Client: The target is a bacterial nucleotidyltransferase family protein: MKTAEDILALIAADSSRLHLLRVLREVGPEGAWIGAGFVRNAVWDHLHGYGEATPLADIDVLHFAPRALDPQADADFEAALRRRCEAPWSVKNQARMHLRNGDRPYRDCADALCHWAETCTAVALRLVGERLELLAPLGVDDLLALKVRPTAHFAGKPEVYRRRLREKNWTARWPLLDISGSSQTPGP

The starting nanobody is: QVQLQESGGGLVQAGGSLRLSCAASGGTSSLFRMAWFRQAPGKAREFAAGIFVSNGKTDYEDSVKGRFTISRDNAKNTMYLQMNSLKPEDTAVYYCAAQTVTRRGGILIAGGYKYWGKGTQVTVSS

The two are predicted to dock like this:
């Protein structure tokens, strides 16, 4: 796996993830994406040679609706999504998230992704008709190389970033991840 | 811009074999997935087999699994369908179809079968 096209091929062959994308396309919100671990974990599982998908703790839906800032709208979408498919849906309108995050207002979903913690997490997928769309404003190189690096935004917040990595404990599931910036050729 | 040309159809006895070819030309560097669909008389067109260009991964409709084998020659941009143990139910027009990948405004887009061949008739007699 070497390119963003390979990520699309991986997801196009994943019936469970395609089902979740179809549910989102049907229910809404309009223009929404599924990001973070939905994409990242699929790539990490594949690069570790795992035959069964690692369970998703969350299905992170993001959208950008600057005229609909009431958090209840997101909660209503979560409920509607759960009625169609029981899963840990989390819906966040990125137009309102800057206040919670202490950031300047975001311009769109791509801009919001640039403020997430890791470059490998700043990725999202959606279905439009029968087409898969991948949004990766910071690229996919770190994700494909199993590198866990902060975004430029989180590089300025090293204590927050280190605490997040400690809490996530990703190397317990994905031991080939390069988190410390040092890399050794791993054995089986 | 992708053009698809099927060949290799014909009449064959039940239990026999046939090999279909689909040559792709024009814009072939953007190919993402190629597939065979089939349409029996009076039926809707249905997926039979597919292959991803980048990694060669294949998938099959249940009724053909184990009897049909899809493959691709990257150098020739040609996809094949080896059909063995043919049944009268396999009688259909077989279509080659392709998906491409494009980039628009920082978004990578793949899927949807935009390109289709004209089809080749396969007839399996009892």
């Amino acid at each position: 796996m070497k390119t963003a096209e390979d990520i699309l091929a991986l997801i196009a062959a994943d019936s469970s993830r395609l089902h979740l994308l179809r549910v989102l396309r049907e229910v809404g919100p309009e223009g929404a994406w599924i990001g973070a671990g939905f994409v990242r974990n699929a790539v990490w599982d594949h690069l570790h040679g795992y035959g069964e998908a690692t369970p998703l703790a969350d299905i992170d839906v993001l959208h950008f609706a600057p005229r609909a800032l009431d958090p209840q709208a997101d909660a209503d979408f979560e409920a509607a999504l759960r009625r169609r498919c029981e899963a840990p849906w989390s819906v966040k309108n990125q137009a309102r998230m800057h206040l919670r995050n202490g950031d300047r207002p975001y311009r769109d979903c791509a801009d919001a992704l640039c403020h997430w913690a890791e470059t490998c997490t700043a990725v999202a997928l959606r279905l439009v008709g029968e087409r898969l769309e991948l949004l990766a404003p910071l690229g996919v190189d770190d994700l494909l190389a199993l590198k866990v690096r902060p975004t430029a935004h989180f590089a300025g917040k090293p204590e927050v970033y280190r605490r997040r990595l400690r809490e996530k404990n990703w190397t317990a599931r994905w031991p080939l991840l390069d988190i410390s910036g040092s890399s050794q050729t791993p054995g089986p | 811009q992708v053009q698809l040309q099927e060949s290799g159809g014909g009449l064959v006895q039940a239990g026999g074999s046939l090999r279909l070819s689909c040559a792709a030309s024009g814009g072939t560097s953007s190919l993402f997935r190629m597939a065979w669909f089939r349409q029996a008389p009076g039926k809707a067109r249905e997926f039979a087999a597919g292959i991803f260009v980048s990694n060669g991964k294949t998938d099959y409709e249940d009724s053909v699994k184990g009897r049909f084998t899809i493959s691709r020659d990257n150098a020739k941009n040609t996809m094949y369908l080896q059909m063995n143990s043919l049944k009268p139910e396999d009688t259909a027009v077989y279509y080659c179809a392709a998906q491409t990948v494009t980039r628009r405004g920082g978004i990578l887009i793949a899927g949807g079968y935009k390109y289709w061949g004209k089809g080749t008739q396969v007839t399996v007699s009892s």

Consultant: All structures and effects here come from computer prediction, with no binding measured.

Client: What do F32V and G112E together do to predicted affinity?

Consultant: They reduce it sharply, so we keep the starting design. Numbering sequentially along each chain, the binder's Phe32 in CDR1 rests on the target's helical Leu8, Ala9 and Ala12, while Gly112 in CDR3 grazes target Glu130 and Arg131. The variant has no reliable pose. Valine may cover too little helix, or glutamate may repel Glu130.

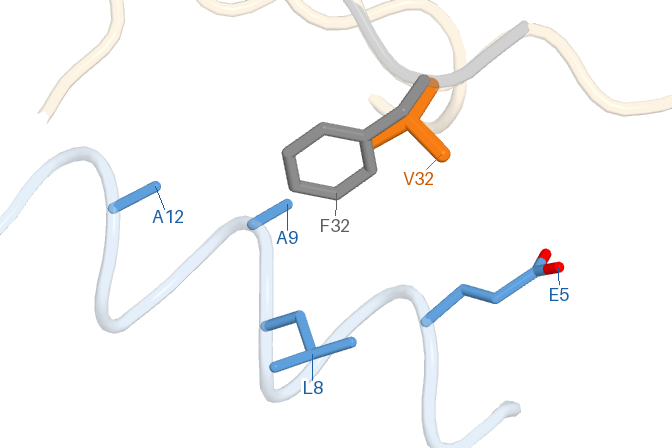
F32V laid onto the earlier pose by target Leu8, Ala9 and Ala12, with the old side chain gray, the new orange and target residues blue. Dashes in these pictures mark polar contacts in a single prediction; only those that persist from model to model count as bonds in the text.

Client: Is predicted binding enhanced by L108V with G112P?

Consultant: Yes, enhanced, and this becomes the current lead. In CDR3, Val108 keeps leucine's backbone hydrogen bond to target Leu134 and its contacts with Ala4 and Leu8, but lets go of Glu5, which forms a salt bridge with binder Arg103. Pro112 rests against target Arg131 and may stiffen the loop. Either swap could be responsible.

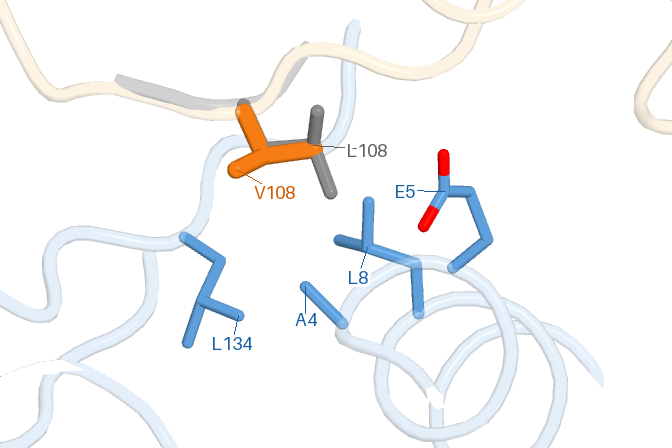
L108V beside target Ala4, Glu5, Leu8 and Leu134.

Client: Do G106T and G111Y weaken or strengthen the modelled association?

Consultant: They strengthen it, and both join the current lead. These CDR3 glycines only brushed the target. Thr106 makes a backbone hydrogen bond to target Ala136 and touches Pro137, while Tyr111 lies against target Arg131. Binder Ile107 also reaches target Leu135. The wider contact along this stretch seems to outweigh losing the Arg103 salt bridge and binder Ala110's contact with target Leu8.

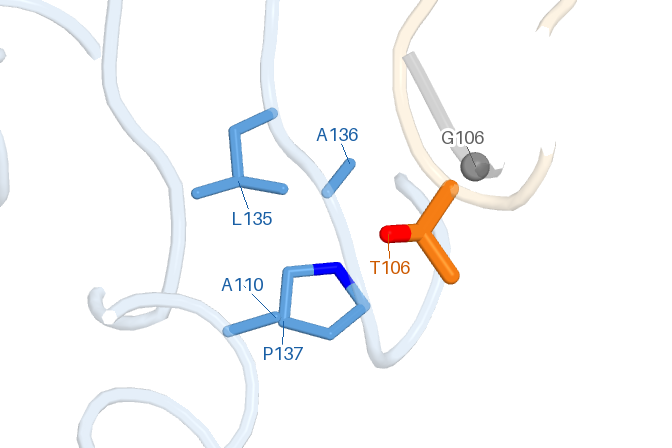
G106T beside target Leu135, Ala136 and Pro137.

Client: If we swap in F32Y and S54K, is the binder expected to hold on differently?

Consultant: Yes, it is predicted to lose hold badly, with no dependable pose. In the current lead, Phe32 covers target Leu8 and Ala9, and Ser54 in CDR2 hydrogen-bonds to target Asp6. Tyrosine's hydroxyl may suit that greasy patch poorly, or lysine may be too long despite its complementary charge.

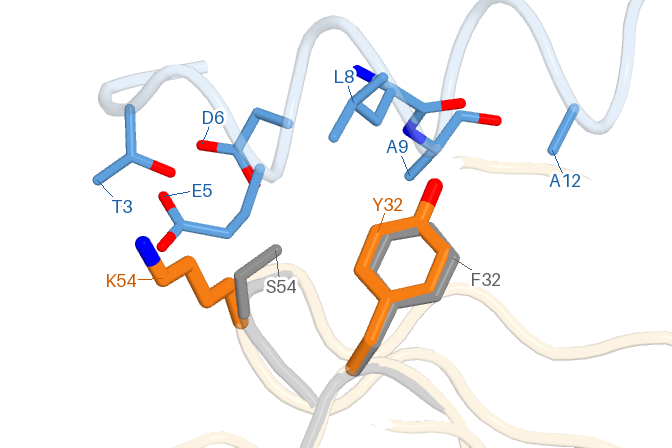
F32Y and S54K laid onto the earlier pose, near target Asp6, Leu8 and Ala9.

Client: For predicted binding, is F32L with P112K an upgrade or a downgrade?

Consultant: A large downgrade, with no convincing pose. The pair removes both the flat ring over target Leu8 and Ala9 and the rigid proline against target Glu130 and Arg131. Leucine is still hydrophobic, so shape may matter at 32, but lysine beside Arg131 could equally be the trouble.

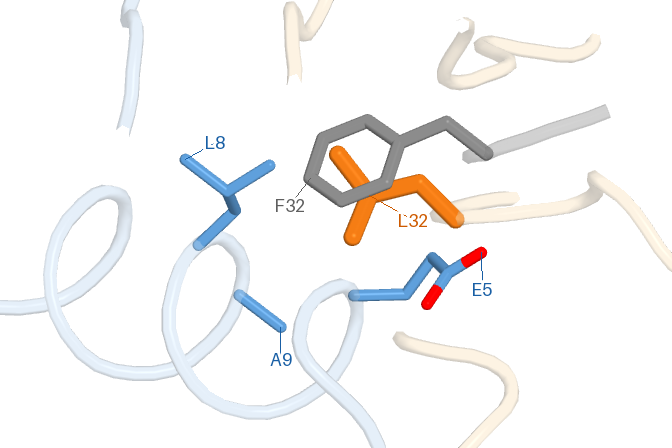
F32L beside target Glu5, Leu8 and Ala9.

Client: Identify the impact of A110Q on computed binding strength.

Consultant: It decreases. Gln110 keeps alanine's backbone hydrogen bond to target Leu132 and adds packing there, and the Arg103 salt bridge returns. However, binder Phe52 loses target Ala12, and Pro112 loses target Arg131. I infer that the larger side chain nudges its neighbors out of place.

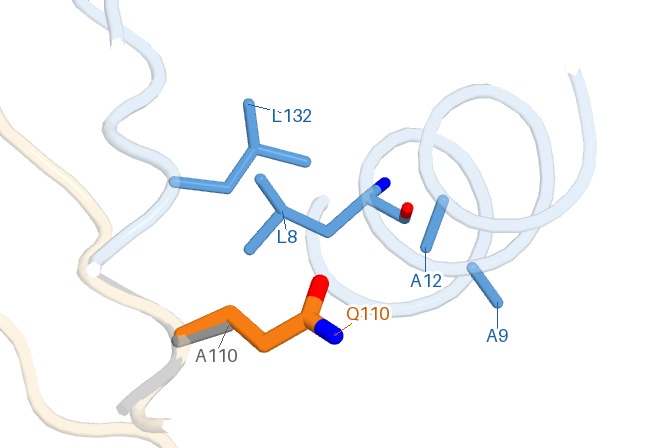
A110Q among target Leu8, Ala9, Ala12 and Leu132.

Client: What happens to predicted affinity with R103G and I109Y?

Consultant: It falls steeply. In CDR3, Ile109 spans the target's strand residues Arg131 and Glu133, whereas Tyr109 keeps only Glu133. The pose shifts, and binder Ile107 loses Glu133. Arg103 only skimmed target Ala4, and glycine makes no lasting contact. The ring may fit the strand poorly, or glycine may loosen the loop.

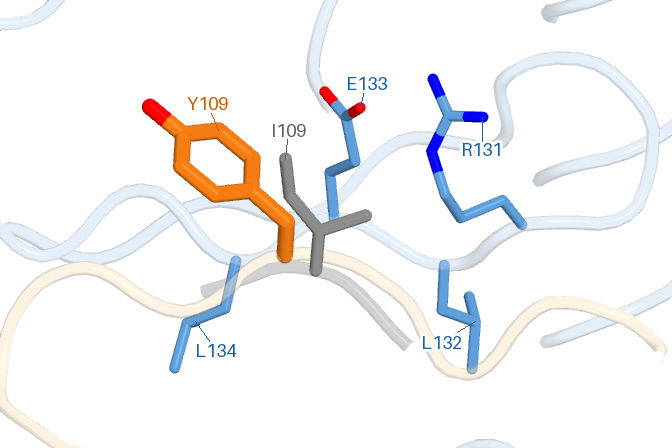
I109Y beside target Arg131, Leu132, Glu133 and Leu134.

Client: Do R103I and Y111W enhance modelled binding?

Consultant: No, they diminish it. Trp111 leans on target Arg131 just as tyrosine did, and Ile103 gives up only arginine's faint touch on target Ala4. The contacts don't explain the decline.

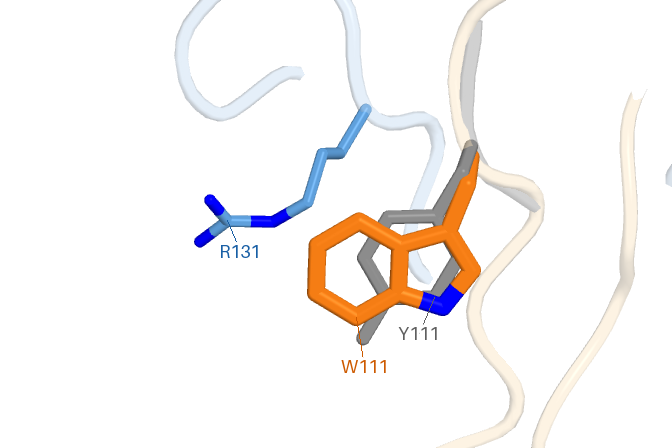
Y111W beside target Arg131.

Client: Would F52V with Y111P weaken or strengthen the predicted association?

Consultant: It weakens it greatly, leaving no trustworthy pose. Phe52 in CDR2 covers target Ala9 and Ala12, whose small side chains leave room for a broad ring that valine may not replace. Proline also removes the ring against target Arg131 and constrains the backbone beside the binder's hydrogen bond to Leu132. Either could be costly.

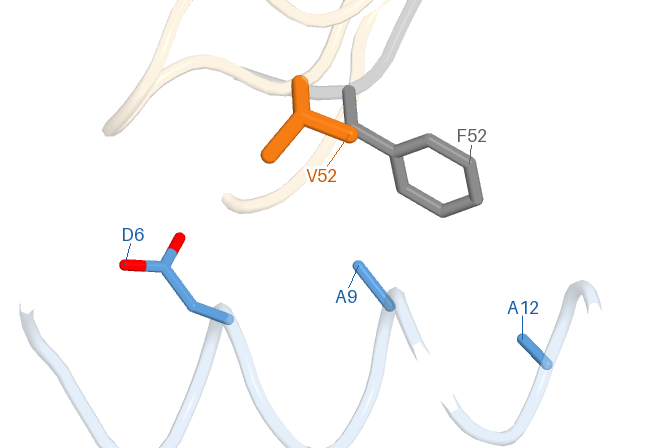
F52V near target Asp6, Ala9 and Ala12.

Client: With F32I and S54I, does the modelled grip change?

Consultant: Yes, it loosens drastically, and no pose is credible. Ile54 lacks serine's hydroxyl for bonding to target Asp6, and Ile32 lacks the flat face that covered target Leu8 and Ala9. I suspect position 32 needs a ring, though no swap there has been tested alone.

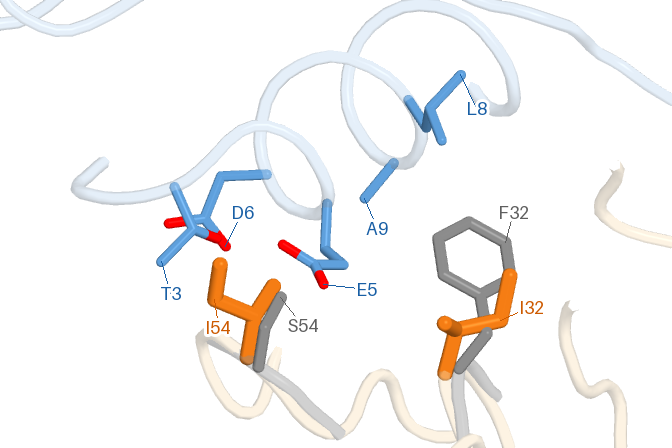
F32I and S54I laid onto the earlier pose, near target Asp6, Leu8 and Ala9.

Client: Are I107L and P112A an upgrade or a downgrade in the predictions?

Consultant: A downgrade. Leu107 retains target Trp33 and Leu135 but misses Glu133, which isoleucine reached. Ala112 merely grazes target Glu130, where proline pressed against both Glu130 and Arg131. Both swaps thin the contact along this edge, so the blame may be shared.

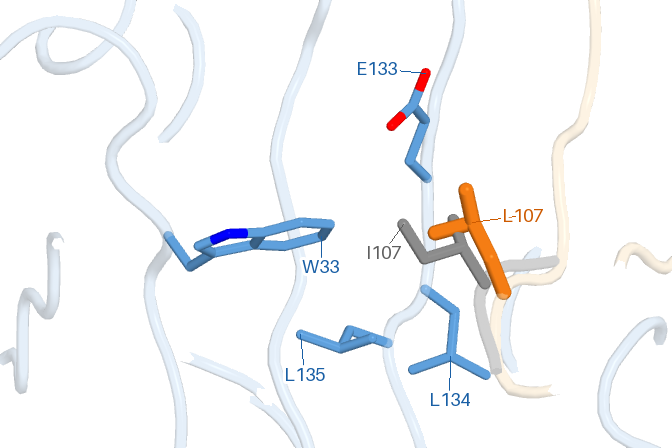
I107L beside target Trp33, Glu133 and Leu135.

Client: How do N55I and T106G affect computed binding strength?

Consultant: It is about unchanged, so the current lead stays. In CDR2, Ile55 settles on target Asp6 and Ala9, which asparagine only brushed. Gly106 forfeits threonine's backbone bond to target Ala136 and its contact with Pro137. Other contacts reshuffle, including the return of the Arg103 salt bridge. A gain and a loss may be cancelling.

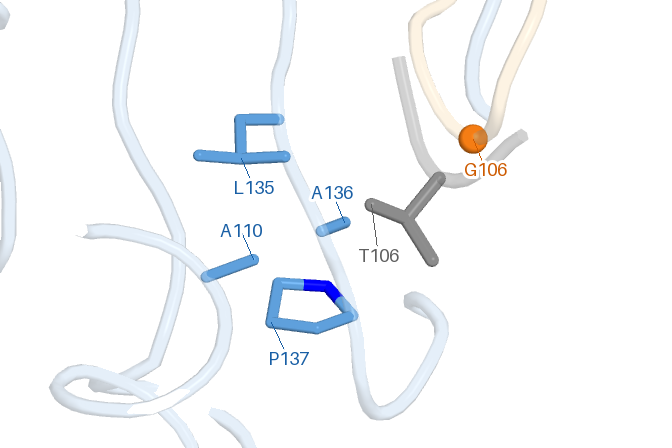
T106G beside target Leu135, Ala136 and Pro137.

Client: What does N55L alone do to expected affinity?

Consultant: It raises it, and this becomes the current lead. Where asparagine hardly made contact, Leu55 nestles against target Met1, Asp6 and Ala9, and its backbone hydrogen-bonds to Asp6. This swap earns the credit by itself, probably by burying more nonpolar surface near the start of the helix.

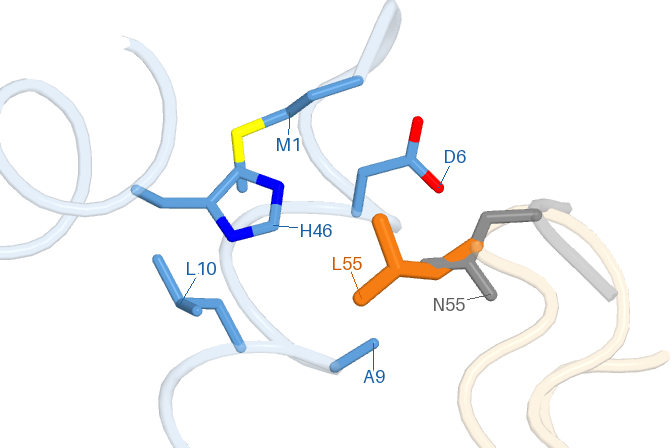
N55L among target Met1, Asp6, Ala9, Leu10 and His46.

Client: Is predicted binding enhanced by F32W with V108T?

Consultant: No, it is essentially unaltered, and we keep the current lead. Trp32 covers target Leu8 and Ala9 as phenylalanine does, adds Glu5 and Ala12, and hydrogen-bonds to Glu5's backbone. Thr108, shaped much like valine, keeps target Leu8 and the backbone bond to Leu134 while adding Ala4 and Glu5. A larger ring evidently fits at 32, but the extra contacts bring no net gain.

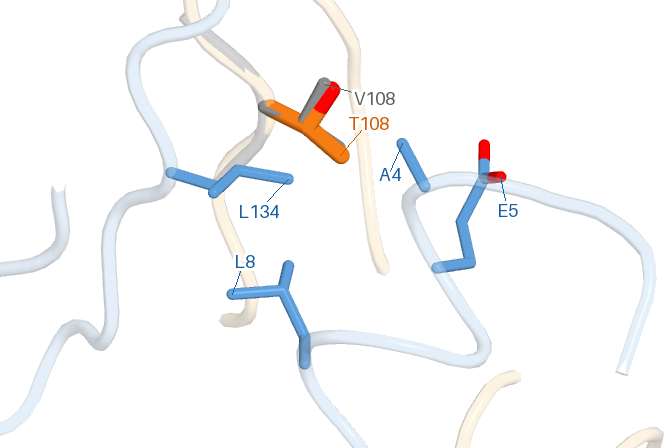
V108T beside target Ala4, Glu5, Leu8 and Leu134.

Client: Do V101Y and Y111H weaken or strengthen the computed association?

Consultant: Neither, so they aren't carried forward. In CDR3, Tyr101 keeps valine's packing on target Glu5 and adds a hydrogen bond to it. His111 only skims target Arg131, which tyrosine lay against. The two effects may offset each other.

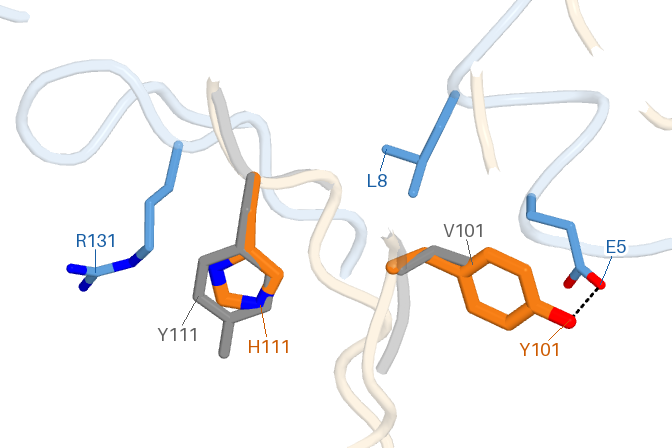
V101Y and Y111H with target Glu5, Leu8 and Arg131.

Client: If we swap in S54G and T106E, does the predicted hold differ?

Consultant: Not really, and the current lead stands. Gly54 drops serine's hydrogen bond to target Asp6, and binder Ile107 loses target Leu135. Glu106 keeps threonine's backbone bond to target Ala136 and its contact with Pro137. So the serine bond looks dispensable here, and 106 seems to accept quite different side chains.

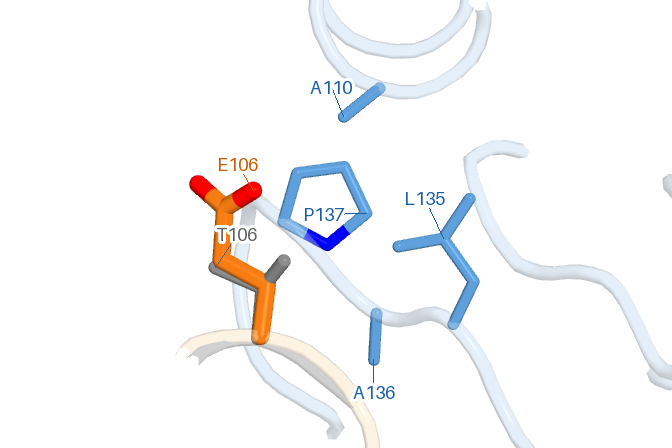
T106E beside target Leu135, Ala136 and Pro137.

Client: For modelled binding, are R103F and P112I an upgrade or a downgrade?

Consultant: A severe downgrade, without a reliable pose. In the current lead, Arg103 just brushes target Ala4 and Pro112 rests on target Glu130. Such modest contacts hardly explain the drop. The bulky hydrophobic replacements may alter the shape of CDR3.

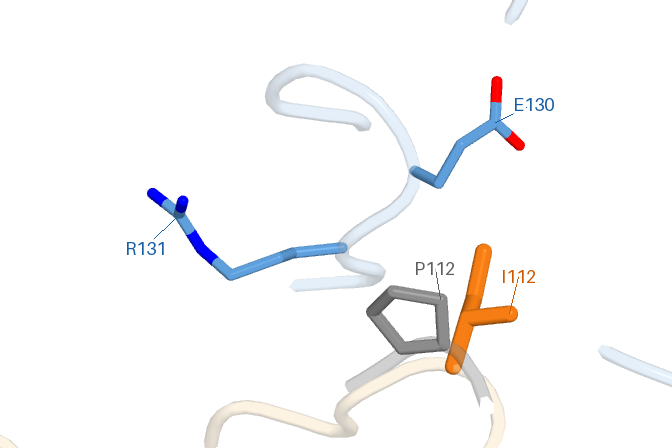
P112I beside target Glu130 and Arg131.

Client: Identify the impact of L55N and V101N on predicted binding strength.

Consultant: It decreases greatly. Asn55 surrenders leucine's packing on target Met1, Asp6 and Ala9, along with the backbone bond to Asp6. Asn101 scarcely reaches target Glu5, which valine rested on. Undoing N55L likely explains part of the drop, and Asn101 may add the rest.

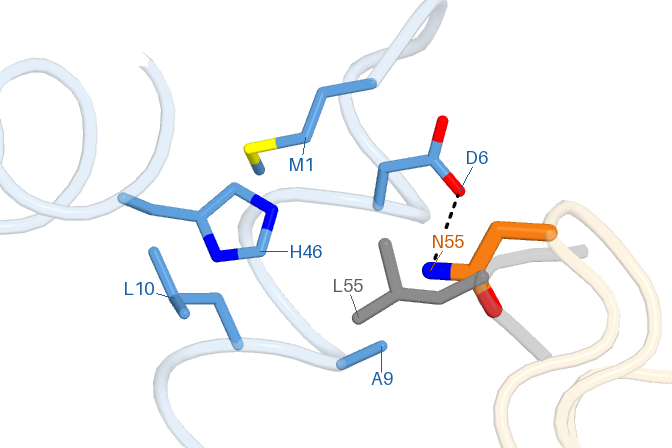
L55N among target Met1, Asp6, Ala9, Leu10 and His46.

Client: Which design comes out best overall?

Consultant: The one carrying N55L, G106T, L108V, G111Y and G112P. It is predicted to bind far better than the start, with a confidently modelled interface.

Its sequence is: QVQLQESGGGLVQAGGSLRLSCAASGGTSSLFRMAWFRQAPGKAREFAAGIFVSLGKTDYEDSVKGRFTISRDNAKNTMYLQMNSLKPEDTAVYYCAAQTVTRRGTIVIAYPYKYWGKGTQVTVSS

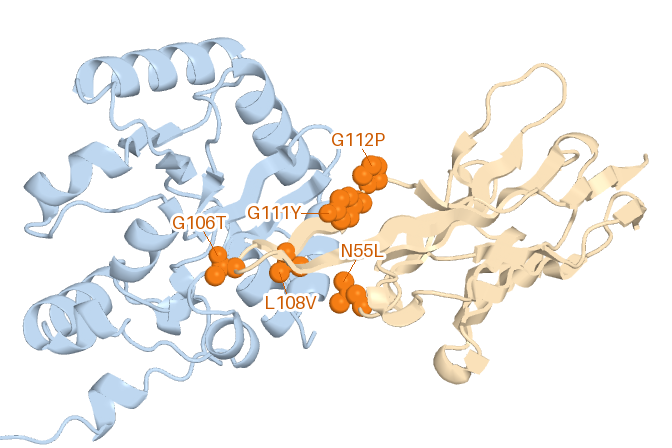
The final complex, with the target pale blue, the binder pale orange and side chains that differ from the start as orange spheres.

Client: What does this target want from a binder?

Consultant: The predictions favor covering two surfaces. On the target's first helix, they favor Phe32, or possibly tryptophan, over Leu8 and Ala9, and Phe52 over Ala9, Ala12 and Ala13. Binder Leu55 adds hydrophobic cover at target Met1 and Ala9, while valine or tyrosine at 101 meets target Glu5.

Along the target's strand and adjoining loop, they favor backbone hydrogen bonds from binder positions 106, 108 and 110 to Ala136, Leu134 and Leu132. That arrangement goes with a residue other than glycine at 106, a compact branched one at 108 and a small one at 110. Isoleucines at 107 and 109, tyrosine at 111 and proline at 112 supply the packing.

The predictions argue against glutamine at 110 and asparagine at 55. More tentatively, since these swaps came in pairs, avoid aliphatic residues or tyrosine at 32, valine at 52, bulk at 54 or 109, asparagine at 101, proline at 111, large or charged residues at 112, and replacing Arg103.